Client: The target is the SP-0191-like C-terminal domain-containing protein from Streptococcus.

Target sequence: MKKSFILLVASLAVLTACSQQSNSGQSGGNQSSQNAGKEASVTKSYQLDQKVEGLDQTMTLTVTYKGKKYEKVNILVAQNLPEESKEFLANQDLSSIKDELISTIKQGAGVDKLEKVKGIEVKVDITEQGVVNIEFIIDPTNLDYDAAAKIPTYGQLFTQMKSQTPEEFIKSFKDEGGKEVANPS

Starting minibinder: SEEKEEVLEQKKAIADELYEFAKETGNVDVEELKKVIEYILSADDNSSFLYLLLVPYFQIRIIFKKFKK

Co-folded model of the target and the binder:
């Protein structure tokens, strides 16, 4: 396992209290315990920041799950382009070239092949500030894992989703530097 | 498996395209791109999220170079 590409800065976590919940003072009047065996869906979001060529790039993973079952997976990749690309965009009427540029990005990044897999939607956009947003919207209930696994660049992600529970998948994202953030609205 | 070998060959084709791009341009960080190529070719089965960030970034760089004329 080689992680020589990743620059890691150790953070000090100041943990002043370990709160082990021992609630013996709860007086019963409500019979909500009959629903204790039902699991609610949980949505959690994590953000990974990485500098590439000195520029901040971000990846946001949002997972909705119930116990060990994935219900929705959303990955947003925000790519901050270098100055020369931003200057090119600033000299264009972006609205007039946007559809062609997005189509070219989809083809060149292999997104068009991924979009053909059942259970996957991909949205690509480019902002006037020179940010390319790639959003992967994954429906695990309908996902063709075997087809997804064959796509270059992306396939290993889906092999991982197939073999891991939601919490294992989240842990692997956190192990690569992902940190919890508020769910997007 | 045979499917893993096919994916590896396609990753090598992506890496070759990125390598040729680096040779043709003077405003790409060649050492950073070489590290990305090495990562693509050697990444283990349990570490895939950086692919979704690093590889599209450089592929988009190539696209913008072509769009500039």
């Amino acid at each position: 396992m080689k992680k020589s590409f990743i620059l890691l800065v150790a953070s000090l976590a100041v943990l002043t209290a370990c709160s082990q919940q021992s609630n013996s003072g709860q007086s019963g009047g409500n019979q909500s315990s009959q629903n204790a065996g039902k699991e609610a869906s949980v949505t959690k979001s994590y953000q990974l920041d990485q500098k590439v060529e000195g520029l901040d790039q971000t990846m946001t993973l949002t997972v909705t799950y119930k116990g060990k079952k994935y219900e929705k997976v959303n990955i947003l990749v925000a790519q901050n382009l270098p100055e020369e690309s931003k200057e090119f965009l600033a000299n264009q009427d972006l609205s007039s070239i946007k559809d062609e540029l997005i189509s070219t990005i989809k083809q060149g990044a292999g997104v068009d092949k991924l979009e053909k897999v059942k259970g996957i939607e991909v949205k690509v956009d480019i902002t006037e500030q020179g940010v390319v947003n790639i959003e992967f919207i994954i429906d695990p209930t309908n996902l063709d894992y075997d087809a997804a696994a064959k796509i270059p660049t992306y396939g290993q992600l889906f092999t991982q989703m197939k073999s891991q529970t939601p919490e294992e998948f989240i842990k692997s994202f956190k192990d690569e530097g992902g940190k919890e953030v508020a769910n997007p609205s | 498996s045979e499917e893993k070998e096919e994916v590896l060959e396609q990753k090598k084709a992506i890496a070759d395209e990125l390598y040729e791009f680096a040779k043709e341009t003077g405003n790409v960080d060649v050492e950073e791109l070489k590290k990305v190529i090495e990562y693509i070719l050697s990444a283990d089965d349990n570490s895939s999220f950086l692919y979704l960030l690093l590889v599209p970034y450089f592929q988009i760089r190539i696209i913008f170079k072509k769009f500039k004329k």

Consultant: All structures and binding effects here are computed rather than measured.

Client: What do V7I, Q10N and L53M do?

Consultant: In binder helix 1, Val7 has no steady contact and Gln10 grazes target Pro152. Leu53, in helix 3, packs against target Gln50 and Gln57, and its backbone hydrogen-bonds to Gln79. Computed binding drops sharply. No reliable pose emerges to single out a cause.

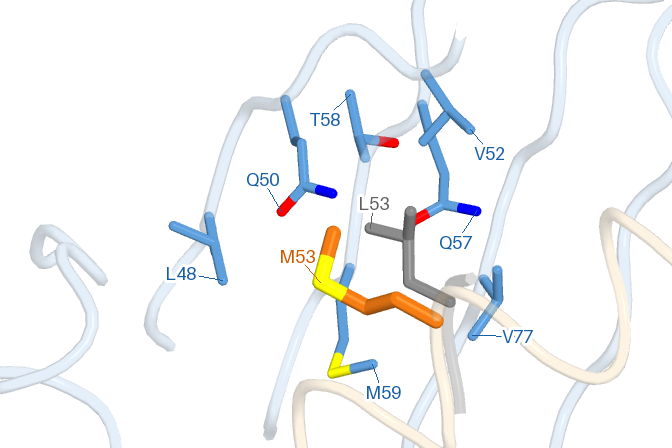
L53M near target Gln50 and Gln57, with old side chains gray, new ones orange and target residues blue. Dashes in these pictures mark polar contacts in a single prediction; the text counts only contacts that most of the models share.

Client: And L52I with Y57N, in helix 3?

Consultant: Leu52 contacts target Ile75, Phe136, Tyr154 and Leu157, while Tyr57 contacts Val52, Glu53, Gln57 and Gln79. The pair is predicted to stabilize the complex and becomes the reference. Ile52 trades Ile75 for Met59, and Asn57 hydrogen-bonds to Gln79, though binder Arg61 loses its salt bridge to target Glu53. A branched side chain may suit the hydrophobic pocket, or a small amide its polar edge.

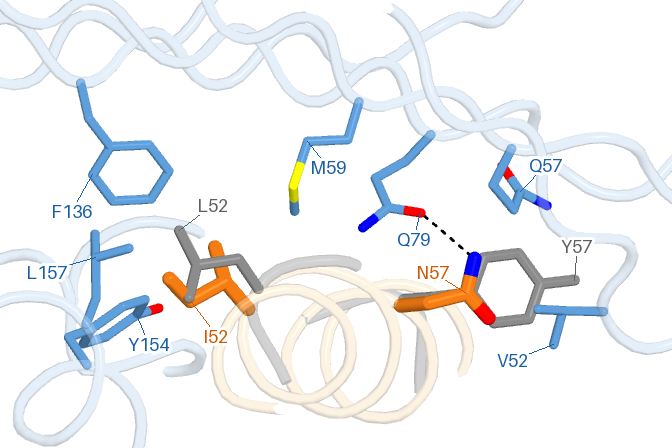
L52I and Y57N with target Met59, Gln79 and Phe136.

Client: What about S47K, P56Y and N57H?

Consultant: Loop residue Ser47 brushes target Gln156 and Glu176, Pro56 in helix 3 rests on Tyr154, and Asn57 bonds to Gln79. This design ranks worse. Lys47 reaches target Glu176, Tyr56 contacts Val77, Ile134 and Phe136, and His57 bonds to Glu53. However, binder residues 53 and 57 lose their Gln79 hydrogen bonds, so the added bulk may displace the helix.

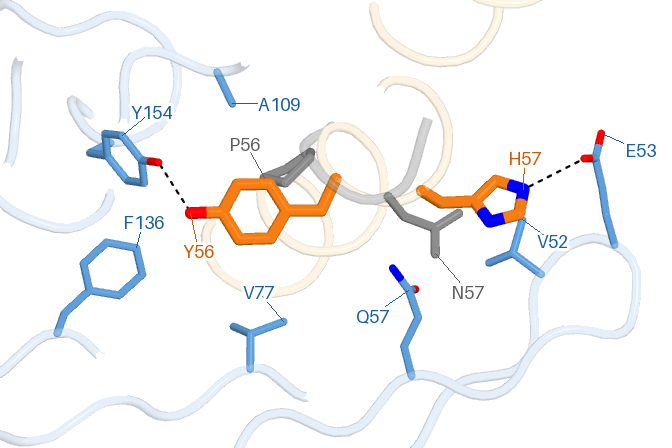
P56Y and N57H with target Glu53, Val77 and Tyr154.

Client: How do L8E and S48P fare?

Consultant: Leu8, in helix 1, has no steady target contact. Ser48, early in helix 3, touches target Gln156 and hydrogen-bonds to Gln160. The pair is computed to be strongly unfavorable, with no dependable pose. Glutamate might disturb the binder's own packing, but the effects are not separated.

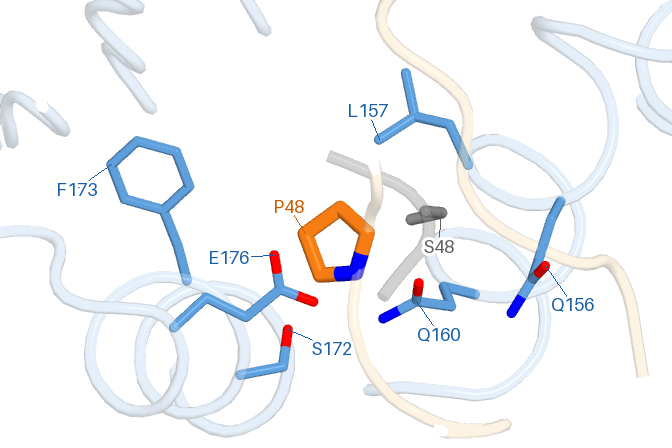
S48P laid onto the reference pose, near target Gln156 and Gln160.

Client: What about F49L and K68F, toward opposite ends of helix 3?

Consultant: Phe49 sits among target Met59, Leu157, Phe169 and Phe173. Lys68 touches target Phe88 and forms a salt bridge with Glu84. Computed binding falls steeply, and the placement is uncertain. Leucine may underfill the aromatic pocket, though the other replacement could contribute.

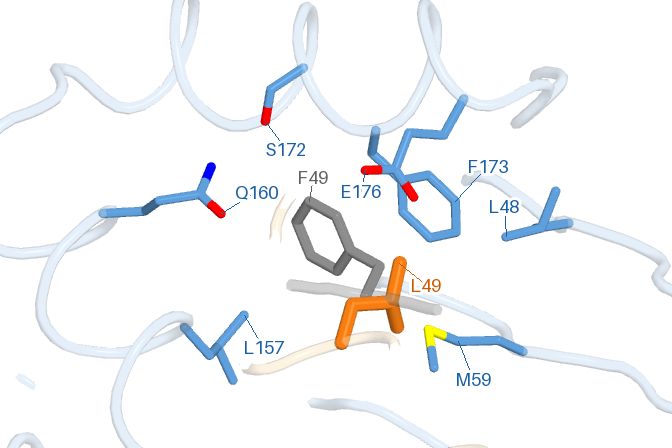
F49L laid onto the reference pose, near target Met59 and Phe173.

Client: And Q10M, Y51F and N57M?

Consultant: Gln10 packs on target Gln156, Tyr51 in helix 3 skims Thr153 and Gln156, and Asn57 bonds to Gln79. The design ranks far worse and has no trustworthy pose. Each replacement removes a polar group, possibly costing hydrogen bonds.

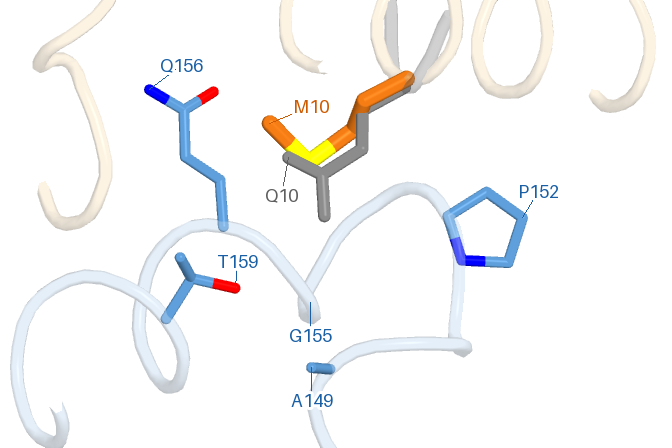
Q10M laid onto the reference pose, near target Gln156 and Thr159.

Client: What happens with F21I and L53K?

Consultant: Phe21, in helix 1, covers target Gly108, and Leu53 lies against Gln50, Gln57 and Met59. These are predicted to destabilize the complex greatly. Without a clear pose, burying a charge and losing the flat ring are only possible explanations.

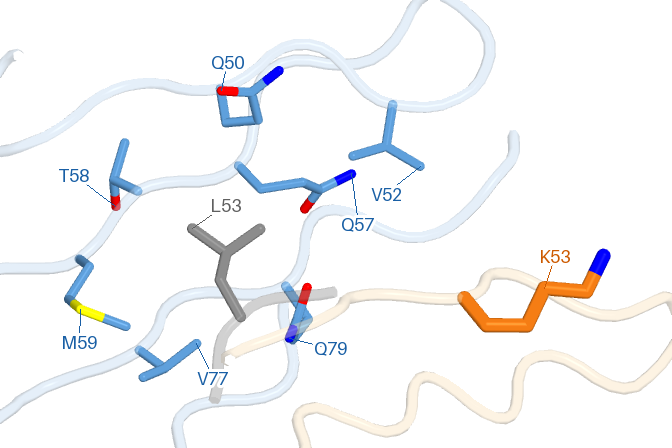
L53K laid onto the reference pose, near target Gln50 and Met59.

Client: And S48K with F67A?

Consultant: Ser48 bonds to target Gln160, while Phe67, late in helix 3, contacts Phe88, Glu100 and Leu101. Computed binding goes far down, leaving no convincing pose. Alanine may leave that largely hydrophobic patch uncovered, though the lysine could also matter.

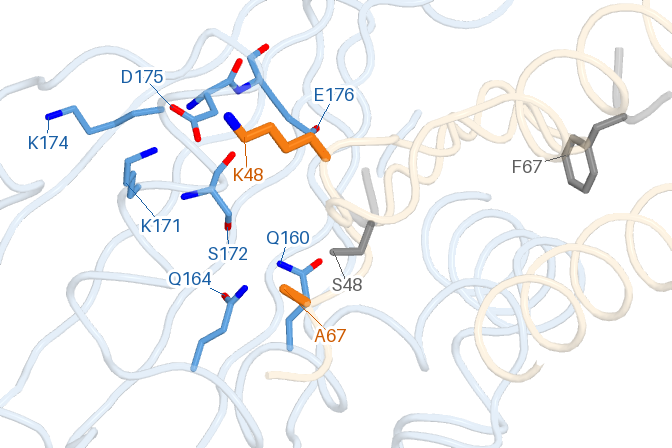
S48K and F67A laid onto the reference pose, with target Gln160 and Glu176.

Client: What of I14L, E17Q and F67G?

Consultant: In helix 1, Ile14 touches target Pro152 and Thr153, and Glu17 forms a salt bridge with Lys113. Phe67 rests on target Phe88 and Leu101. This combination ranks much worse, without a reliable pose. Losing the charge pair or the ring could hurt, and glycine tends to loosen helices.

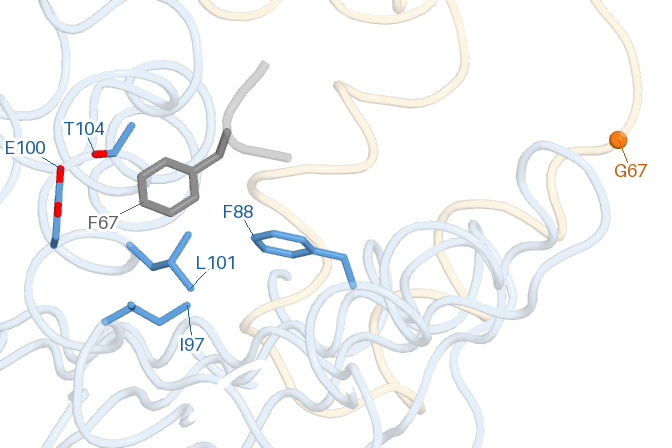
F67G laid onto the reference pose, near target Phe88 and Leu101.

Client: How about A13W and I60M?

Consultant: Ala13, in helix 1, meets target Pro152. Ile60, midway along helix 3, packs against Ile105 and Val132. The result is computed to be highly unfavorable, and no pose is dependable. Tryptophan may crowd the interface, or flexible methionine may fit less snugly.

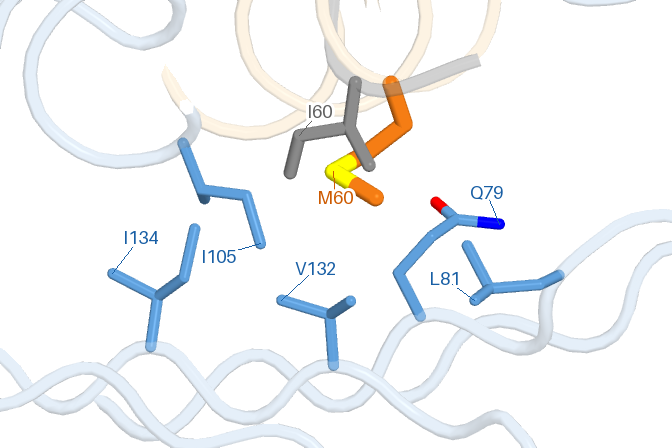
I60M with target Ile105 and Val132.

Client: And I14V with R61H?

Consultant: Ile14 contacts target Pro152 and Thr153, and Arg61 in helix 3 leans on Pro82. Computed binding decreases markedly, with no settled pose. These few contacts do not explain so large a loss.

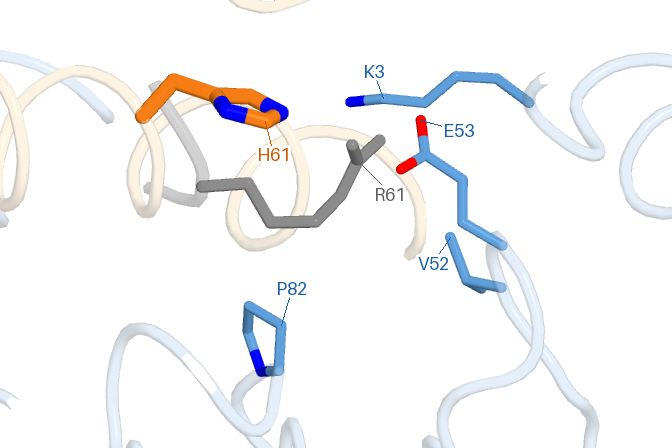
R61H with target Glu53 and Pro82.

Client: What do S48P, Y51L and K68M do?

Consultant: Ser48 bonds to target Gln160, Tyr51 skims Thr153 and Gln156, and Lys68 pairs with Glu84. This design ranks better and becomes the reference. Pro48 packs on target Gln156 and Leu157, Leu51 remains peripheral, and Met68 contacts Glu84, Ser85 and Phe88. Proline often suits a helix's first turn, and nonpolar packing may offset the lost polar bonds. Its tolerance here casts suspicion on L8E in the earlier pair.

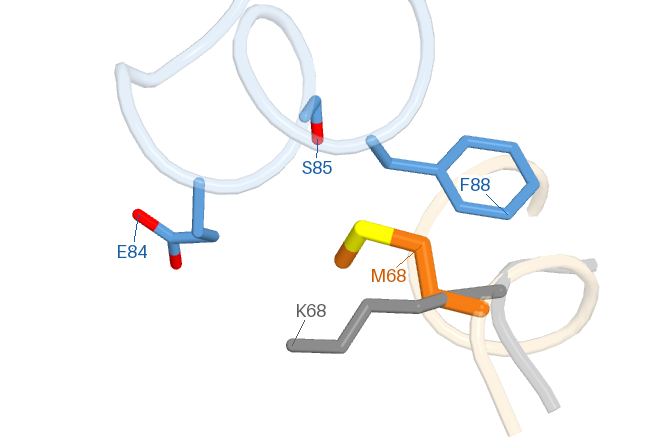
K68M with target Glu84, Ser85 and Phe88.

Client: And I14T with Y39T?

Consultant: Ile14 lies against target Pro152 and Thr153, while Tyr39 in helix 2 has no steady contact. Computed binding goes up, making this the reference. Thr14 hydrogen-bonds to the target's Thr153 backbone, Thr39 grazes target Leu8, and binder Glu3 and Glu6 reach Thr159. The hydroxyl, absent from leucine and valine, may anchor helix 1, though neither replacement is isolated.

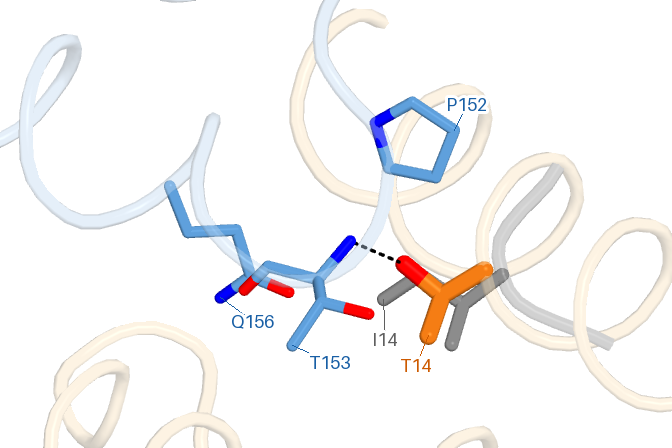
I14T with target Pro152 and Thr153.

Client: What about Q10L, A13G and L53M?

Consultant: Gln10 now hydrogen-bonds to target Thr159 and the backbones of Ala149 and Gly155. Ala13 brushes target Pro152, and Leu53 contacts Gln50, Met59 and Gln79. The set is predicted to destabilize the complex substantially. Met53 shifts its backbone bond to target Gln57, and Gly13 still brushes Pro152. Leu10 touches target Lys150 and Gly155 but cannot reproduce the amide's bonds, and binder Glu3 and Glu6 lose Thr159. Helix 1 probably loses its grip.

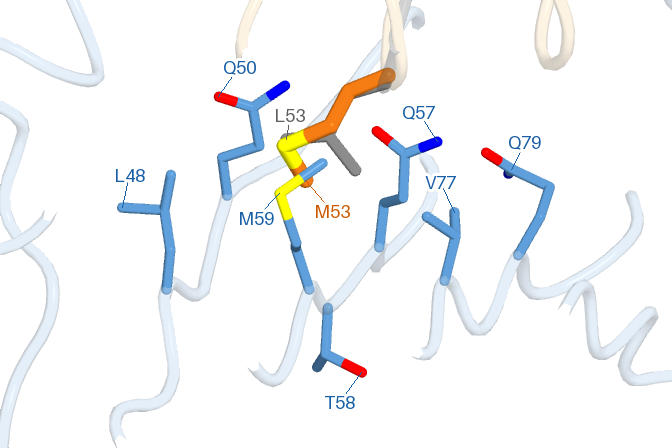
L53M with target Gln50, Gln57 and Met59.

Client: And Q10L and A13G with E24K?

Consultant: Gln10 and Ala13 start with those same contacts, while Glu24 in helix 1 has no steady partner. This too ranks far worse. Lys24 finds no partner, and the hydrogen bonds at position 10 and the contacts with target Thr159 vanish again. That implicates the shared pair, probably through the missing amide, though glycine may also weaken the helix.

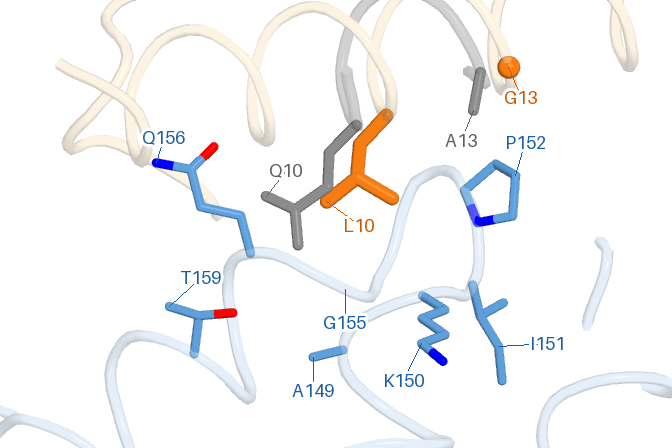
Q10L and A13G with target Ala149, Gly155 and Thr159.

Client: Which design is best overall?

Consultant: The one carrying I14T, Y39T, S48P, Y51L, L52I, Y57N and K68M. It ranks far better than the start, with a confidently predicted interface.

Final sequence: SEEKEEVLEQKKATADELYEFAKETGNVDVEELKKVIETILSADDNSPFLLILLVPNFQIRIIFKKFMK

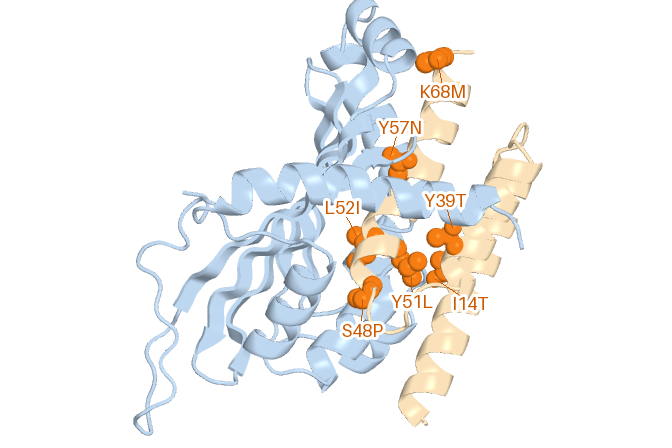
The final complex, with the target pale blue, the binder pale orange and changed side chains as orange spheres.

Client: What does this target want from a binder?

Consultant: The predictions favor a largely hydrophobic helix 3. Phe49 and Ile52 sit against the target's Met59 and Leu157, with Leu53 alongside. Ile60, Ile63, Phe64, Phe67 and Met68 cover the surface formed by target Phe88, Leu101, Ile105 and Val132.

Around that core, they favor well-placed polar groups: Asn57 for target Gln79, Gln10 and Thr14 for the target backbone from Ala149 to Gly155, and Glu17 for target Lys113.

They argue against shrinking Phe49 or Phe67, replacing Gln10 or Leu53, adding bulk at 13 or 56, and putting glycine in the helices. Since the replacements come in groups, these preferences remain inferences.